The patch of the bacterial MaoC-like domain-containing protein covered by this antibody Fv is a stretch of β-strands bordered by loops. The strands display threonines flanked by arginines, while the loops offer a leucine, prolines, exposed backbone and charges of both signs.

Target sequence: MDRYWDDLRVGECWTSAPFTVSAEEIVAFGRAYDPQPMHTDPAAAARGRFGGLIASGWHVAALAMRAFVGAKPFGDTPLLGIGVDELRWLKPVRPGDELTVRREVIELKRSESKPDRGMVRTRGTVTDGSGETVMTVEVLTQMPLRPTGP

Starting Fv: VH: EVQLVQSGAEVKKPGASVKVSCKASGYTLYYMTIHWVRQAPGQGLEWIGGIIISQDTTKYRQKFQGRVTMTADTSTSTVYMELSSLRSEDTAVYYCARVYMNLYDGLVIDALYVWGQGTLVTVSS VL: DVQVTQSPSSLSASVGDRVTITCRSSQSVKTPGGNILFSWYLHKPGKAPQLLIYEVSNRLSGVPDRFSGSGSGTDFTLTISSLQPEDFATYYCMQRYKMSITFGQGTKVEIK

Computed backbone of the complex, before any changes:
Amino acid sequence: MDRYWDDLRVGECWTSAPFTVSAEEIVAFGRAYDPQPMHTDPAAAARGRFGGLIASGWHVAALAMRAFVGAKPFGDTPLLGIGVDELRWLKPVRPGDELTVRREVIELKRSESKPDRGMVRTRGTVTDGSGETVMTVEVLTQMPLRPTGP
Amino acid sequence: EVQLVQSGAEVKKPGASVKVSCKASGYTLYYMTIHWVRQAPGQGLEWIGGIIISQDTTKYRQKFQGRVTMTADTSTSTVYMELSSLRSEDTAVYYCARVYMNLYDGLVIDALYVWGQGTLVTVSS
Amino acid sequence: DVQVTQSPSSLSASVGDRVTITCRSSQSVKTPGGNILFSWYLHKPGKAPQLLIYEVSNRLSGVPDRFSGSGSGTDFTLTISSLQPEDFATYYCMQRYKMSITFGQGTKVEIK
């Protein structure tokens, strides 16, 4: 179902189904994008300050985006990412941790220069199975307005 | 420095309700999970429930289901616990508490580290 | 729900004694990442509970070396190697599982 900027409301929120990340996925992402021993080498990670393998924070951000895009809570209309603010990694994510993503619309602003689109600011939060926050972010996204009739 | 500061002592009659506040400082309340724990005279610590503020999700111990409501007001950084249909057995000191997670200090403590000072609620006829 | 049984309910001891307090949970629970969220608290009248040990055996900074935690599966132990005057208090274990929290019933440590 197509949704547009003018179909959203401040305070509207979406929550994902729980999902996990495997040790193999963590190592693969780490080797490709964040090749620190704590993300790539279980033996070295076990001896380090975290006591075991942990996901890259960037990997957690990517997983949150995958859950959002896959569920399409704002419909099929393409969303253009403009930026992120206040990205914080608050707690390590370990293999098998159960994660849940929430996005809440906190600001809607129609474009002043382009009348066919608006900006959406959402607050994103990733929570683990104990209810503790592991990541927070505000995402700024451009979204079209509903097309007017002929 | 996260701190939790609770409202003052209350005296209530049986059948009334009480609403205890817990104000957080030093970190944004929205990202917190706040737990409530009580201790009646001569009794041990008893978990009442908790609220995940960012997920708008509550979990209550079954014993309190139907009598307790936990809410948050992020604009004032305050969590509330309301207990209704009070009985004399509800006389207790009520605590709010949270897990400490500070990755910047290299210390993630997945246990109740930050506690409010406690609020005495007395239920007497 | 997880139940936690703590023993003994009370004990009498002298300064310098070794004290052992045990907790048994009704089931072995771990986070999906394999951590056991089991902790120990000290509680004195008129004060908020104070965390001593988290994740079974991790001593909180500032907690004296005489306190140690151990255990696995369903069995957990707090040991005070040489009891001091300030250690006379009530001790609680606590198990977290998902959002739920269960305390042991407490152990009052009294001067003999």

All structures and effects on binding described here were computed, not measured. Antibody residues carry H: or L: for the heavy or light chain, and target residues have no prefix. Numbering runs sequentially along each chain rather than following an antibody scheme. Each mutant was made from, and compared with, the incumbent, the best design up to that point.

The first edit, H:Q55M, replaced a CDR-H2 glutamine that lay against Arg102 and Thr127, hydrogen bonding to the threonine and, through its own backbone, to the arginine. Under this edit, interaction with the target was predicted to be strongly favoured, and the mutant became the incumbent. Methionine gave up both bonds but spread across Thr100, Arg102, Thr125 and Thr127. Threonine methyl groups and an arginine's aliphatic stem can suit a flexible nonpolar side chain. Contacts also shifted elsewhere, with H:Tyr31 reaching Leu90 and H:Ser54 bonding to Thr133, so the gain may not have been purely local.

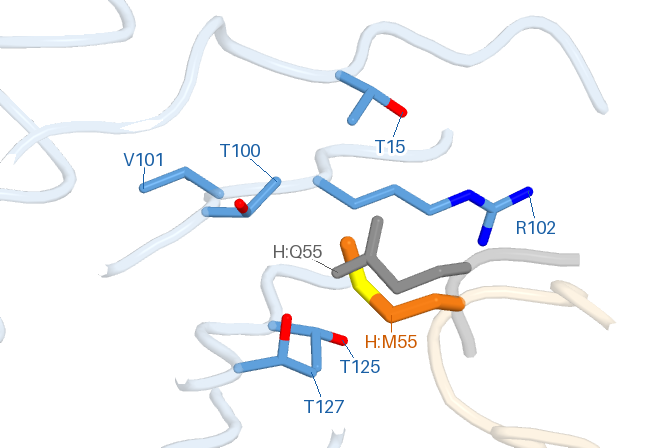
H:Q55M beside Thr100, Arg102, Thr125 and Thr127, with the old side chain in gray, the new one in orange and target residues in blue. In every panel, a dashed line is a polar contact in that particular model; the text follows the consensus of the predictions, so the two can differ.

H:H35R changed a CDR-H1 histidine that had no consistent contact with the target. The prediction was a better binder, and the edit was carried forward. Arginine formed a salt bridge with Glu132 and a hydrogen bond to the backbone of Ser130. Its length and positive charge probably let it engage a loop that histidine could not reach.

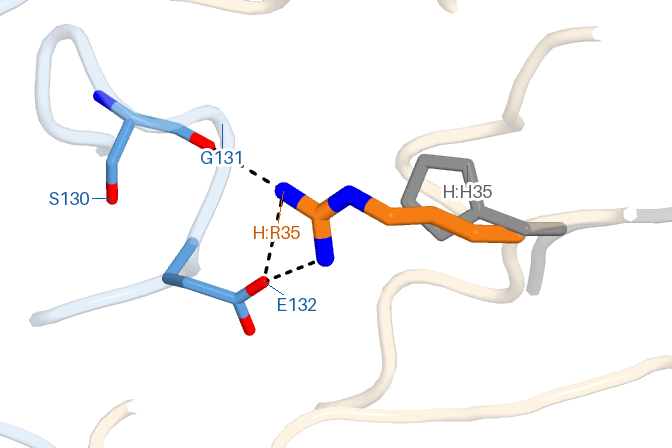
H:H35R beside Ser130, Gly131 and Glu132.

H:S54D put a carboxylate in CDR-H2, where serine had rested on Thr125 and hydrogen bonded to Thr133. This mutant was modelled as a much weaker binder than the incumbent. Aspartate made a salt bridge with Arg123 and hydrogen bonds to Thr125 and Arg102, but it lost the Thr133 bond and sat near Glu104. Repulsion from that glutamate, plus the cost of stripping water from a charged group, may have outweighed the new bonds.

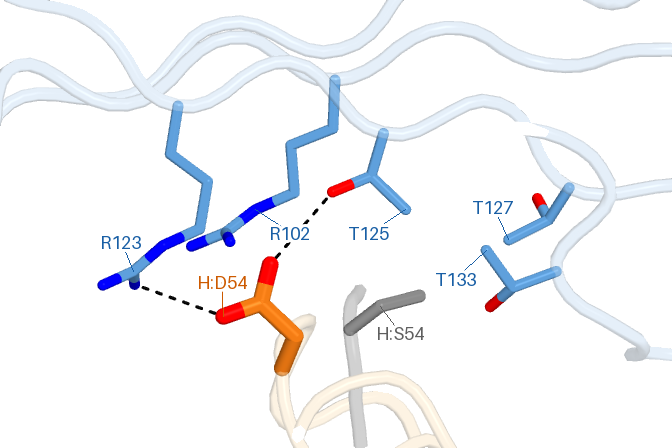
H:S54D with Arg102, Arg123, Thr125 and Thr133.

In CDR-H3, H:D110W exchanged the aspartate paired with Lys91 for tryptophan. Binding was predicted to be heavily disfavoured. The tryptophan could not be placed reliably, so its contacts are uncertain. Loss of the salt bridge is the simplest explanation, though the ring's bulk may also have mattered.

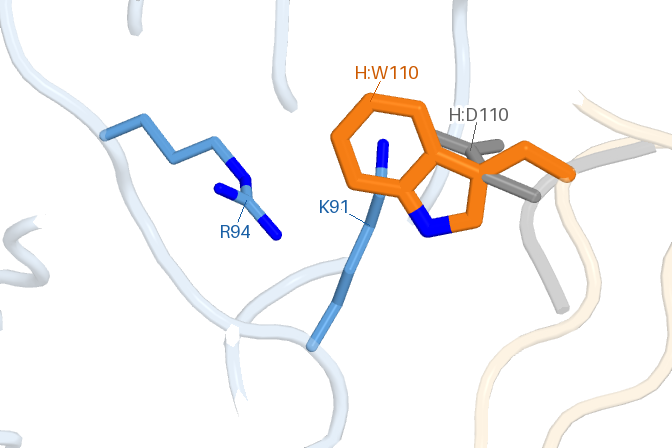
H:D110W near Lys91 and Arg94.

H:V99P altered another CDR-H3 residue, a valine that leaned on Glu132. The computed result was a far worse binder. Proline still touched Glu132, and H:Asp110 now lay close to that same negative charge. The direct contact explains little here; proline, with its constrained backbone and missing amide hydrogen, may have distorted the base of the loop.

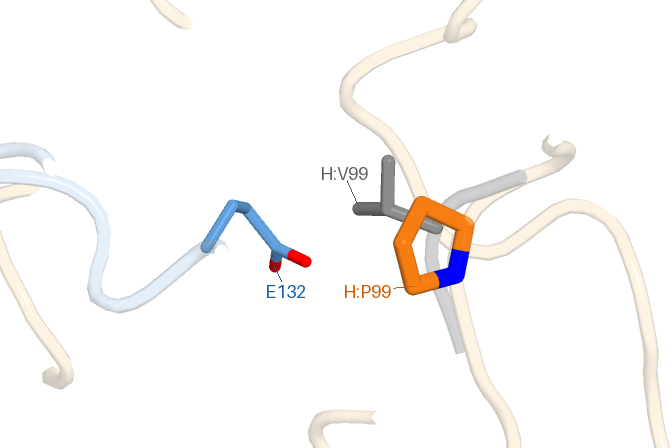
H:V99P next to Glu132.

H:Y30G removed a CDR-H1 tyrosine that lay against Arg123 and Thr136 and hydrogen bonded to Thr125. In predicted binding, the mutant was about the same as the incumbent, which stayed. Glycine made no lasting contact, but the backbones of H:Tyr31 and H:Ser54 gained hydrogen bonds to Thr133 and Thr125, respectively. Either these compensated, or the tyrosine had contributed little on balance.

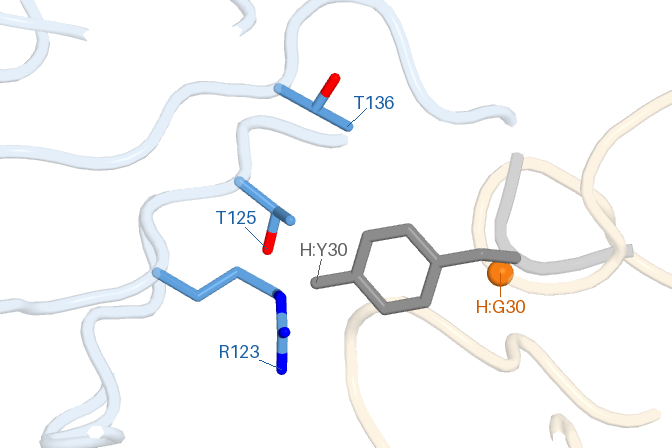
H:Y30G with Arg123, Thr125 and Thr136.

H:R35N shortened and neutralised the residue that held Glu132 and the Ser130 backbone. The modelled interaction was disfavoured. Asparagine kept neither contact, and a new touch between L:Arg96 and Glu132 did not make up the difference. Like the earlier histidine, it apparently lacked the reach and charge that suit this loop.

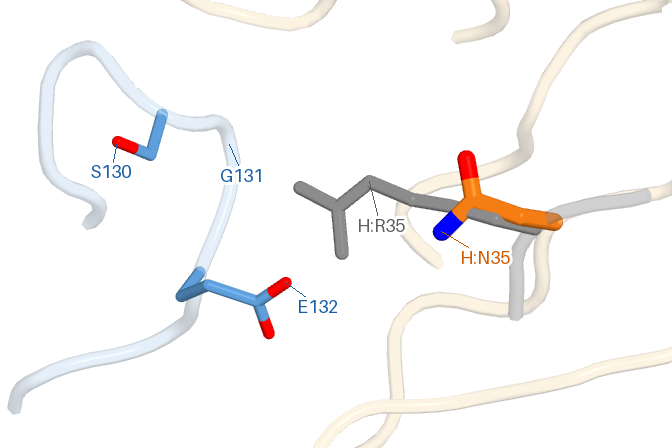
H:R35N beside Ser130, Gly131 and Glu132.

H:M55Q restored glutamine where methionine was now covering Arg102, Thr125 and Thr127. The prediction was essentially no change in binding, and methionine was retained. Glutamine lay against Arg102 and Thr127 and hydrogen bonded to Thr125 and Thr127. The contacts do not explain why the forward edit mattered so much and its reversal so little. H:Arg35 had arrived in between, so methionine's advantage may depend on the rest of the interface.

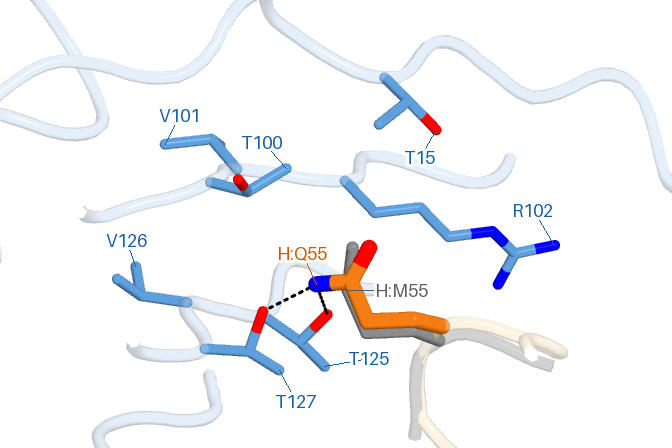
H:M55Q among Thr100, Arg102, Thr125 and Thr127.

On the light chain, L:G33V added a branched side chain to a CDR-L1 glycine that only grazed Pro95. This mutant was predicted to bind much more weakly than the incumbent, even though valine made contact with both Arg94 and Pro95. Glycine permits backbone angles and close approaches that valine does not, so strain or crowding is a plausible cause.

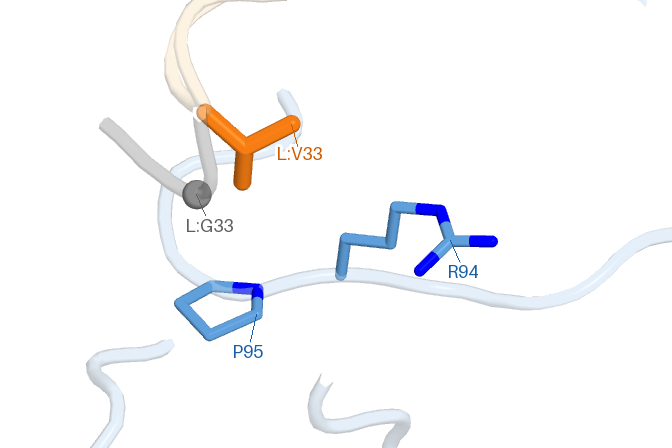
L:G33V near Arg94 and Pro95.

H:Y30F took just the hydroxyl off the tyrosine that touched Arg123 and Thr136 and bonded to Thr125. Interaction was computed to be favoured, and this mutant became the incumbent. Phenylalanine kept the ring against Arg123 and Thr136 without the hydrogen bond. Perhaps the hydroxyl cost more to pull out of water than its bond repaid. A useful ring offset by a costly hydroxyl would also fit the tie between tyrosine and glycine.

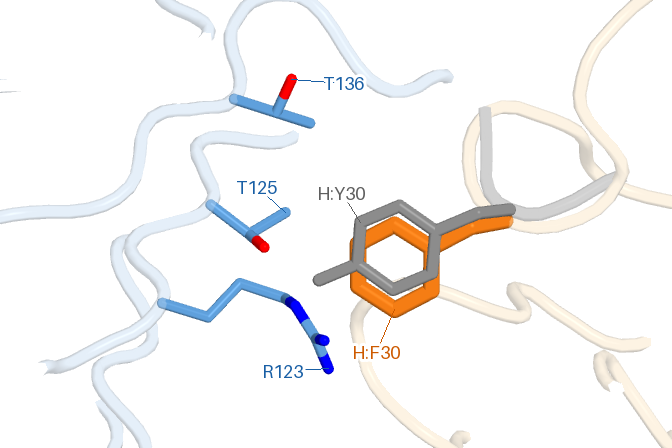
H:Y30F with Arg123, Thr125 and Thr136.

H:T28K placed a lysine in CDR-H1 where threonine had no regular partner on the target. No real change in binding was predicted, and the edit was not kept. Lysine found no partner either, although the H:Ser54 backbone picked up a bond to Thr125. The position probably lies too far from the target to matter much.

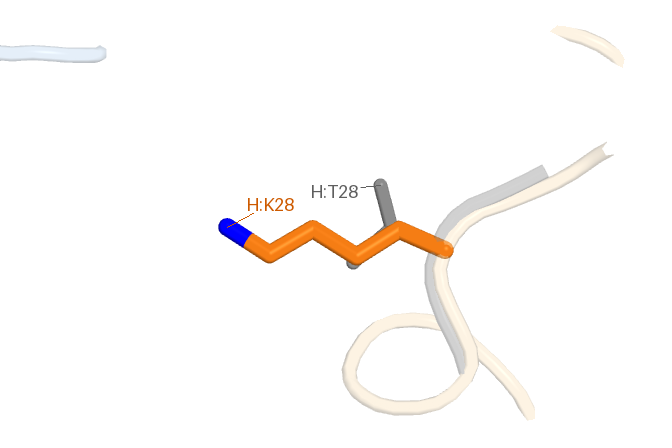
H:T28K, with no target residue close enough to be drawn.

H:F30R swapped the ring resting on Arg123 and Thr136 for a positively charged side chain. The mutant was a weaker predicted binder than the incumbent. The new arginine still touched Arg123, bringing like charges together, and it lost Thr136. Repulsion and poorer packing probably both contributed.

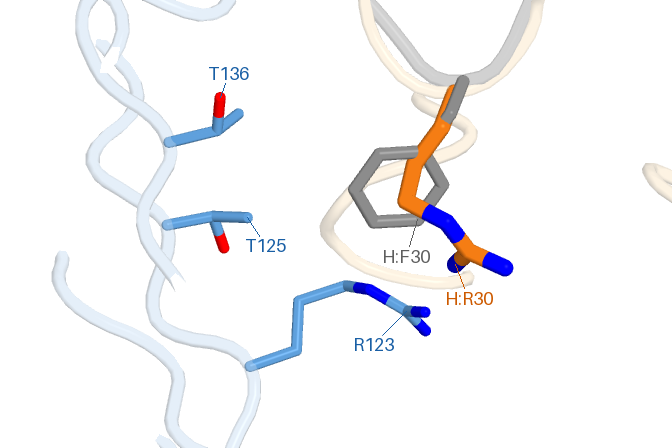
H:F30R with Arg123, Thr125 and Thr136.

Next door, H:Y31L replaced a tyrosine that sat against Leu90 and Thr136 while its backbone hydrogen bonded to Thr133. Under this edit, binding was predicted to be disfavoured. Leucine preserved both side-chain contacts, but the backbone bond disappeared. The shorter, branched residue may have seated the loop differently.

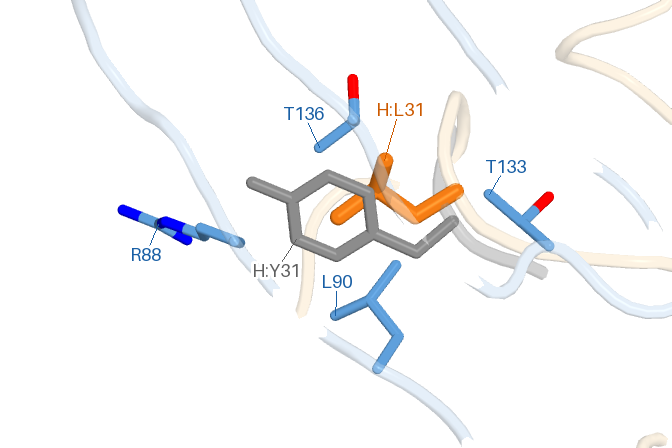
H:Y31L among Arg88, Leu90, Thr133 and Thr136.

H:Y31R put arginine in place of the same tyrosine, with its contacts to Leu90, Thr136 and Thr133. Computed binding was about unchanged, and the incumbent stood. Arginine kept all those contacts, added a hydrogen bond to Thr136 and lay against the like-charged Arg88. Elsewhere, the H:Ser54 backbone bonded to Thr125 and H:Asp110 came near Glu132. Gains and repulsions may have cancelled, and the retained Thr133 bond may be what set arginine apart from leucine.

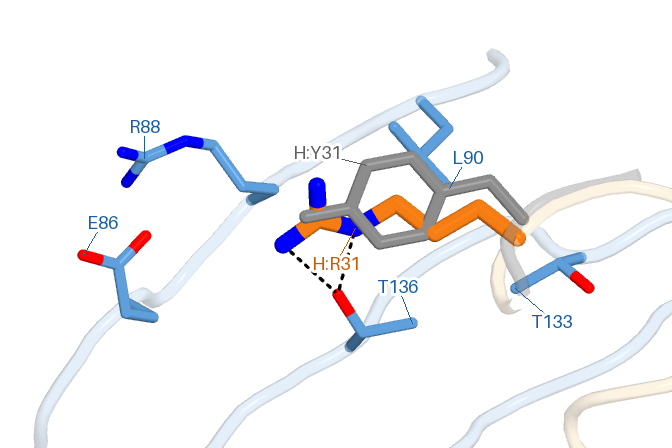
H:Y31R among Glu86, Arg88, Leu90, Thr133 and Thr136.

The best design overall carried H:Q55M, H:H35R and H:Y30F. It was predicted to bind far better than the starting Fv, with a confidently modelled interface.

Final Fv: VH: EVQLVQSGAEVKKPGASVKVSCKASGYTLFYMTIRWVRQAPGQGLEWIGGIIISMDTTKYRQKFQGRVTMTADTSTSTVYMELSSLRSEDTAVYYCARVYMNLYDGLVIDALYVWGQGTLVTVSS VL: DVQVTQSPSSLSASVGDRVTITCRSSQSVKTPGGNILFSWYLHKPGKAPQLLIYEVSNRLSGVPDRFSGSGSGTDFTLTISSLQPEDFATYYCMQRYKMSITFGQGTKVEIK

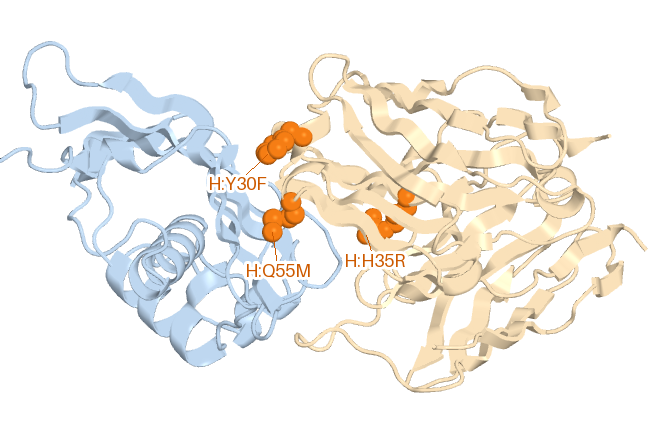
The final complex, with the target in pale blue, the antibody in pale orange and the side chains that differ from the start as orange spheres.

Against this target, the predictions favour complementary charges on the loops: a long, positive side chain at H:35 for Glu132 and the Ser130 backbone, and aspartate at H:110 for Lys91. On the strands, they favour a plain aromatic ring at H:30 against Arg123 and Thr136, a small neutral serine at H:54, and methionine at H:55, although glutamine did about as well once H:Arg35 was present. At H:31 they prefer a residue, such as tyrosine or arginine, that covers Leu90 and Thr136 while preserving the backbone bond to Thr133. Nonpolar contacts from H:Leu103 to Leu90 and H:Val108 to Pro92 also belonged to the modelled interface, but were never varied.

The predictions argue against an acid at H:54, arginine at H:30, leucine at H:31, a short neutral residue at H:35, proline at H:99, tryptophan at H:110 and valine in place of the glycine at L:33. Extra contacts alone were a poor guide to predicted binding, so each is best weighed against the charges nearby and the shape of the loop that carries it.